Q: The target is an adhesin domain-containing protein from Helcococcus kunzii, possibly just one domain of it: MVTVKTLEELIKEISKENNTIEVAGSILIPQSLKLAKGVKISGSEDLGFLSFSEGGLVLNADNDVKNLMISATPSGRAIYLESSKKDLGTIKLENLTVTGQVQILTRRSNNKEN

The starting binder is an antibody Fv: VH: QVQLKQSDAELVKPGASVKISCKASGYTFTKYLIHWVKQKPEQGLDWIGYIVPKKDFVKYNEKFKDKVTLTADKSSSTASMHLNSLTSEDSAVYFCKREEGGIQYWGQGTTLTVSS VL: DILMTQSHKFMSTSVGDRVSITCKASQDVRKYVAWYQQKPGRSPKVLIYSASKRATGVPDRFTGSGSGTDFTLTISNVQSEDLTDYFCQQDTRYPLTFGVGTKLELK

Backbone model:
Amino acid sequence: MVTVKTLEELIKEISKENNTIEVAGSILIPQSLKLAKGVKISGSEDLGFLSFSEGGLVLNADNDVKNLMISATPSGRAIYLESSKKDLGTIKLENLTVTGQVQILTRRSNNKEN
Amino acid sequence: QVQLKQSDAELVKPGASVKISCKASGYTFTKYLIHWVKQKPEQGLDWIGYIVPKKDFVKYNEKFKDKVTLTADKSSSTASMHLNSLTSEDSAVYFCKREEGGIQYWGQGTTLTVSS
Amino acid sequence: DILMTQSHKFMSTSVGDRVSITCKASQDVRKYVAWYQQKPGRSPKVLIYSASKRATGVPDRFTGSGSGTDFTLTISNVQSEDLTDYFCQQDTRYPLTFGVGTKLELK
């Protein structure tokens, strides 16, 4: 598990597939960040905070996001998934405080076929 | 229900400092950001910044970062804005607001008049 | 910073008319524009969010349209209580920015 405290550290570590990341403190982020596949990201005991000036956190397959405060603009997408037809595995969102929208857009057939 | 009640109008002299408060009720204070907005007649609205009460974290509009200090007191569910070194350009109505899901809650506004 | 421009500070209309108030963003804000109504001495009231979605309790005569850089608030069948101030706001990116407003007046 890698602890990140700065934007530069965060960008580096979220690009590594299957990485486990702890956010310590508050990080200002100018635009959307996409998690690599399998990334697990969580806040520390004080709950890490990601503040987006534009955009938000973009999910990928098998992401686990928990114990975080995440803020976008009021109408912005604080957490979102740019869906495709590919298998996304399991995405977990737990104990999140979100300003903005959470938008998980998948194919409509997923709800019907289960 | 959700209410943001702001402190009374202030009349102050140039060079002074002032504190404008915004007391929240009807919801869990630490779960939502509080935004601050300045309104001058004929000049429209300026977004000042927001405070995250849970983290005591503040994001400022750069044009206000040397004028304004935002704070929050969790025990009284009160967000406050301190303005320093007042000039006539600071005369305005100041609003606090909270929003979620297309619903907005605004304080009633606090009129600040800086007069020599 | 994204500049929101309302080209008309004042617009004259009559009760029962249709009026359109415009707002132009200095860069692409997609559909992240809100429209507000403000009566004298009161807090702003959101009418439209996400360019075209009507806020709860807002009459059907208020409609919003546009995306990208050009946005319009249309008031059909203007009522006397509609003769007040209107302004746009983008929330695509911080700092949030507002138009200076357009005041609707009786012709």

Where do they meet?

A: On the target's strands around F49, S51 and M69, and on its loops at D46–L47, S53–E54 and A72–R77. The heavy chain (HC) covers much of the strand surface, while the light chain (LC) faces the latter two loops. Residues are numbered sequentially along each chain, and those without HC or LC belong to the target. All structures and binding effects here are model predictions, not experimental findings.

Q: How does LC Y94F, in CDR-L3, fare?

A: It is computed to be unfavorable. LC Y94 pairs its backbone with that of S53, rests against S53 and T73, and hydrogen-bonds to the A72 backbone. Phenylalanine keeps the ring but lacks the hydroxyl, which suggests that the polar tip matters. This candidate cannot be placed reliably on the target, so its contacts are unknown.

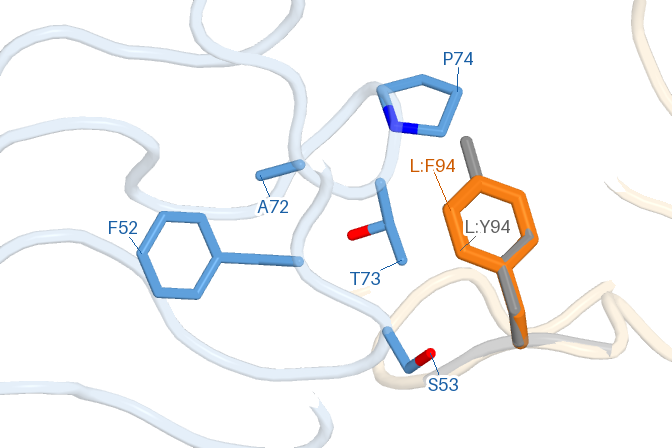
LC Y94F beside target F52, S53 and A72–P74, with the old side chain gray, the new one orange and target residues blue. In every panel, a dashed line is a polar contact in that particular model; the discussion ignores those that don't recur across predictions.

Q: What about HC K31N in CDR-H1 together with LC Y94I?

A: The modelled interface deteriorates sharply, and no dependable binding geometry emerges. HC K31 only grazes T97, whereas isoleucine strips LC 94 of both ring and hydroxyl. The previous candidate makes the tyrosine's loss the likelier cause, though the two replacements are not separated.

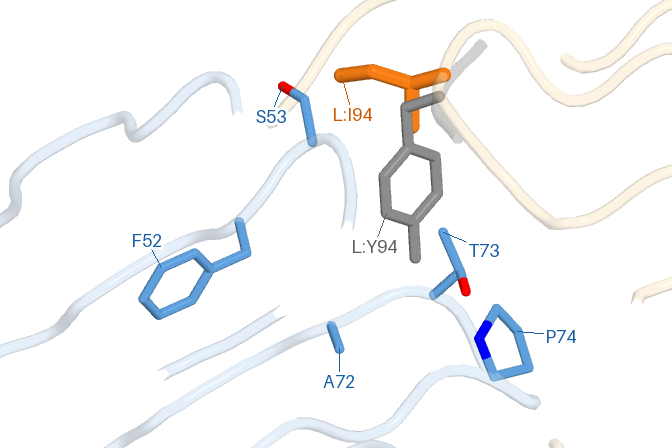
LC Y94I laid onto the earlier design's pose, near target F52, S53 and A72–P74.

Q: And LC R30S in CDR-L1 with LC D91N in CDR-L3?

A: This pair is expected to hurt badly. Serine removes a positive charge close to the target's R77, which might seem welcome. But LC D91 hydrogen-bonds to both the side chain and backbone of S75, and neutral asparagine may accept those bonds less well. With two replacements and no trustworthy placement, that remains a guess.

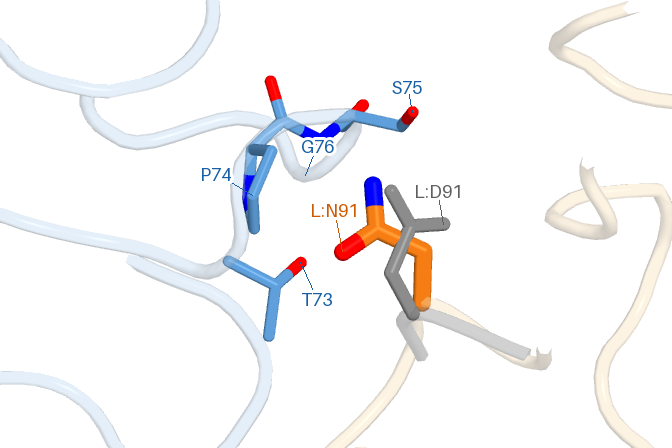
LC D91N laid onto the earlier design's pose, beside target T73–G76.

Q: What does LC K31N, in CDR-L1, do?

A: The modelled interface improves, and this candidate becomes the running best. Neither lysine nor asparagine makes lasting contact with the target, so the contacts do not explain the gain.

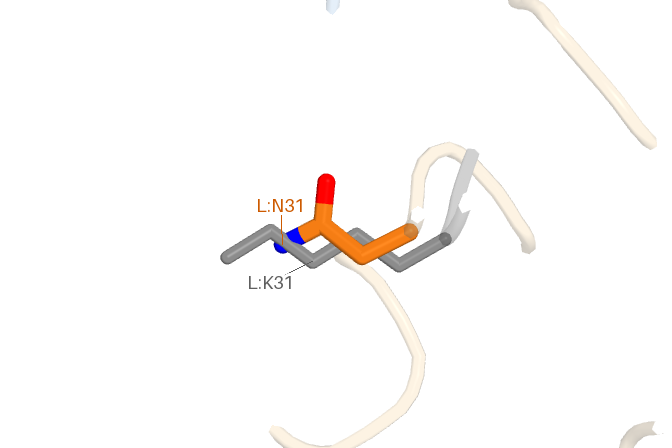
LC K31N, with no target residue close enough to be drawn.

Q: With that carried forward, how does LC T92G in CDR-L3 compare?

A: It is computed to be about neutral and is not kept. Threonine lies against E54, while glycine only brushes S53, E54 and T73. That packing apparently contributes little.

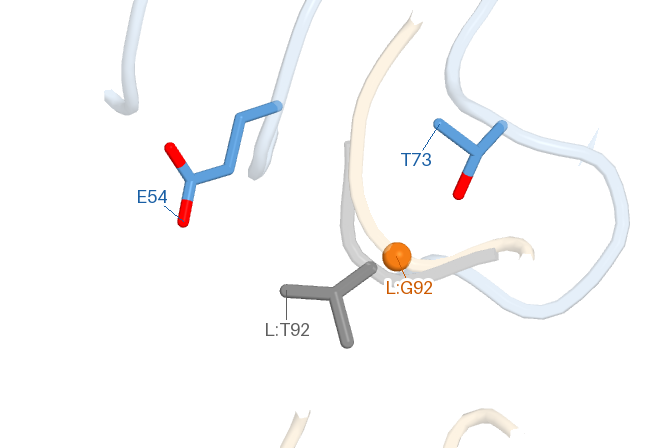
LC T92G near target E54 and T73.

Q: What happens with LC Y32A, in CDR-L1?

A: The modelled interface is essentially unchanged, and the running best stands. In that design, LC Y32 sits against G76 and hydrogen-bonds to R77; alanine makes only faint contact with S75. Even a large side chain with a hydrogen bond can evidently be dispensable.

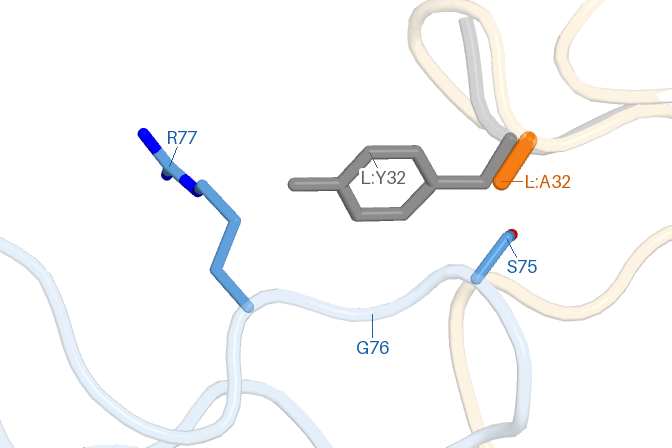
LC Y32A beside target S75, G76 and R77.

Q: How about HC E99Y, in CDR-H3?

A: This replacement is expected to help, and it joins the running best. Both glutamate and tyrosine lie against P74, so the partner stays the same while the chemistry changes. An aromatic face probably suits proline's nonpolar ring better than a carboxylate, which is costly to shield from water without a compensating partner.

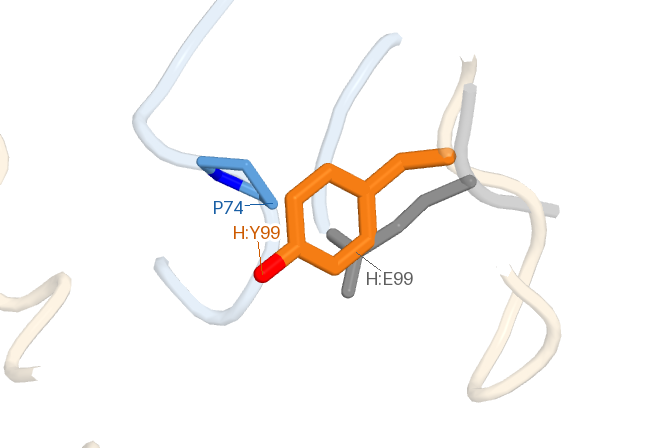
HC E99Y next to target P74.

Q: What comes of LC D91T?

A: It is computed to be strongly unfavorable. Aspartate nestles against P74 and S75, with a backbone hydrogen bond to T73 besides its bonds to S75. With threonine, the antibody adopts a different pose, in which this residue merely skims L28. A short, branched, neutral side chain seems unable to hold the loop as the carboxylate does, which also fits the earlier candidate containing LC D91N.

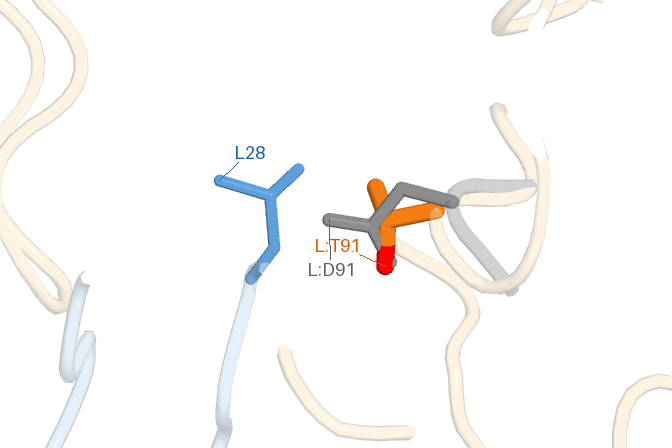
LC D91T near target L28, with the old binder laid onto the new pose.

Q: And HC Y50F in CDR-H2 combined with LC Y32R?

A: The modelled interface deteriorates. Without its hydroxyl, HC 50 loses the hydrogen bond to S51 and only just reaches S51 and S71. Arginine at LC 32 keeps tyrosine's contact with S75, gives up G76 and brings a positive charge near R77. Elsewhere, LC T92 settles against E54, while HC K59 stops packing against S53. The lost bond, charge repulsion or both could be responsible.

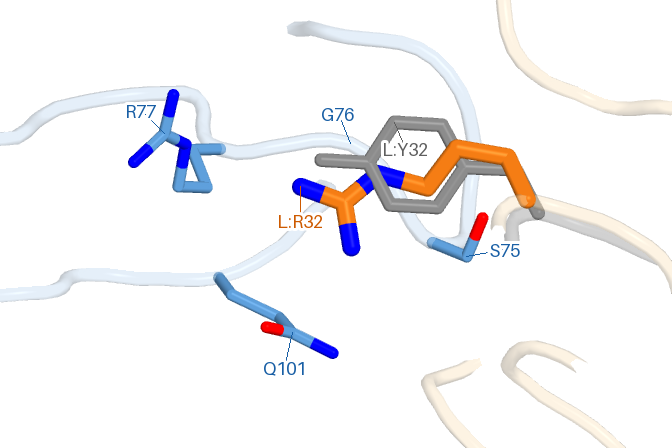
LC Y32R near target S75, G76, R77 and Q101.

Q: How does LC T92G fare now that HC Y99 is present?

A: Again it is expected neither to help nor to hurt, and it is left out. Threonine here only brushes S53, E54, G55 and T73, and glycine does the same except for G55. LC D91 loses its contact with P74, at no evident cost.

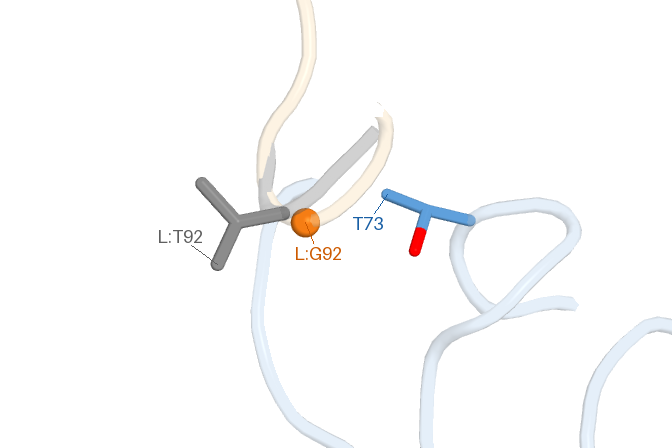
LC T92G near target T73.

Q: What about HC Y99F?

A: The modelled interface holds steady, so tyrosine stays. Phenylalanine rests on P74 just as tyrosine does. This suggests that the ring supplies the advantage over glutamate, and that the hydroxyl adds little here.

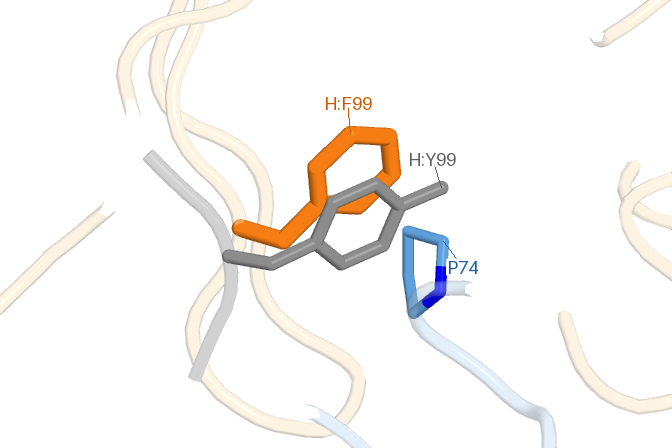
HC Y99F next to target P74.

Q: What is the effect of LC R93L, in CDR-L3?

A: It is expected to hurt considerably. Arginine both lies along E54 and forms a salt bridge with it; leucine keeps the packing but cannot pair with the charge. HC K55 also loses its hydrogen bond to the L47 backbone and gains contact with M69. The missing salt bridge is the most direct explanation, as nonpolar contact is a poor substitute beside a carboxylate.

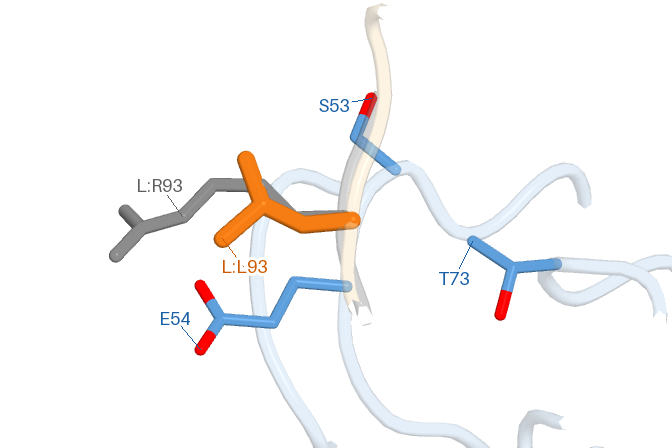
LC R93L near target S53, E54 and T73.

Q: And LC Y94Q?

A: The modelled interface deteriorates markedly. Glutamine preserves the backbone pairing and packing with S53 but loses tyrosine's contact with T73. The pose shifts, HC F57 leaves S51, and HC K59 loses both its hydrogen bond and its packing with S53. Taken with phenylalanine and isoleucine, this suggests that the position needs ring and hydroxyl together. The A72 bond cannot be the whole explanation, since the running best does not show it.

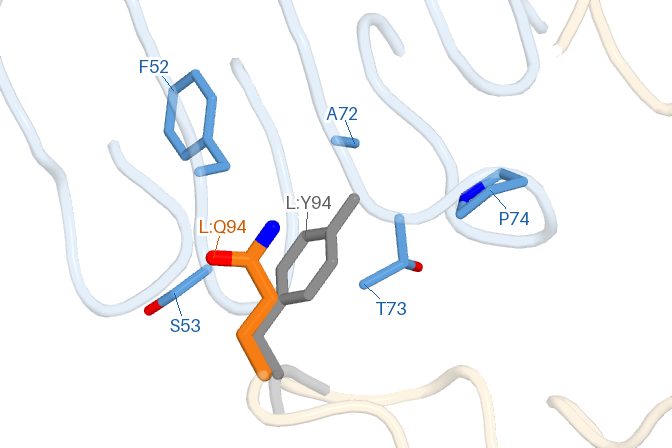
LC Y94Q beside target F52, S53 and A72–P74.

Q: How does LC T92I compare?

A: It is computed to make little difference and is not adopted. Isoleucine skims the same residues as threonine: S53, E54, G55 and T73. LC L96 gains contact with T73, while HC K59 loses packing with S53 and LC D91 with P74. With glycine also tolerated, side-chain size seems unimportant here.

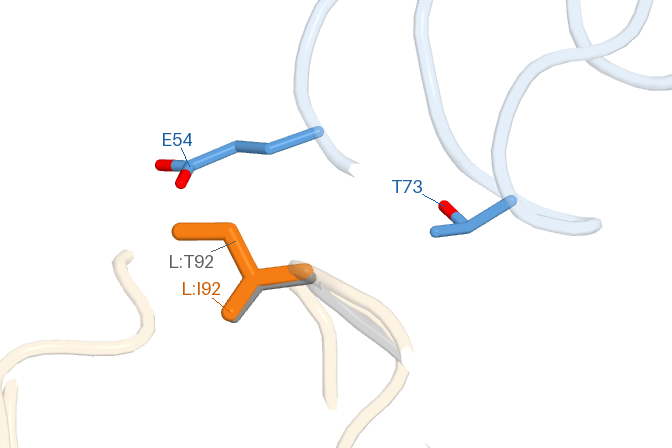
LC T92I near target E54 and T73.

Q: What about HC K55V in CDR-H2 with HC G101L in CDR-H3?

A: Together they are computed to be favorable, and both enter the running best. Valine gives up lysine's hydrogen bonds to the D46 and L47 backbone but stays against F49, a suitable partner for a nonpolar side chain. Leucine reaches S75 and Q101, where glycine makes no consistent contact. LC L96, meanwhile, comes away from P74. The added packing may outweigh the lost bonds, but neither replacement can be credited alone.

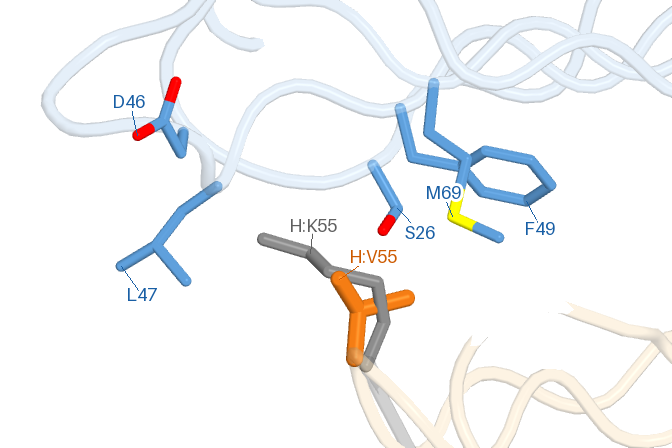
HC K55V near target S26, D46, L47, F49 and M69.

Q: Which design is best overall?

A: The one carrying LC K31N with HC E99Y, K55V and G101L. It is predicted to be far better than the start, and its interface is modelled with confidence: VH: QVQLKQSDAELVKPGASVKISCKASGYTFTKYLIHWVKQKPEQGLDWIGYIVPKVDFVKYNEKFKDKVTLTADKSSSTASMHLNSLTSEDSAVYFCKRYELGIQYWGQGTTLTVSS VL: DILMTQSHKFMSTSVGDRVSITCKASQDVRNYVAWYQQKPGRSPKVLIYSASKRATGVPDRFTGSGSGTDFTLTISNVQSEDLTDYFCQQDTRYPLTFGVGTKLELK

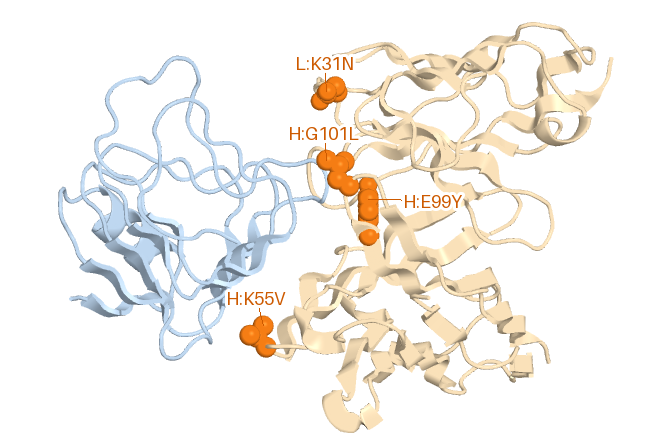
The whole final complex, with the target pale blue, the binder pale orange and side chains that differ from the start as orange spheres.

Q: What does this target want from a binder?

A: The predictions favor precise polar partners from CDR-L3: aspartate at LC 91 for S75, arginine at LC 93 for E54, and tyrosine at LC 94 against S53 and T73. They also favor an aromatic ring at HC 99 over P74, with tyrosine and phenylalanine serving about equally.

On the strands, the best model covers F49 with HC V52, V55 and F57, and uses HC Y50 to hydrogen-bond to S51. Nearby, HC K59 bonds to S53, and HC L101 adds packing at S75 and Q101. The evidence is weaker here, because these positions are either unvaried or changed only in pairs. Asparagine is favored over lysine at LC 31 for reasons the contacts leave open, while LC 92 tolerates glycine or isoleucine and LC 32 tolerates alanine.

The predictions argue against neutralizing LC D91 or LC R93, replacing LC Y94 even with phenylalanine, or leaving glutamate against P74. More tentatively, they favor keeping the hydroxyl of HC Y50 and avoiding extra positive charge beside the target's R77.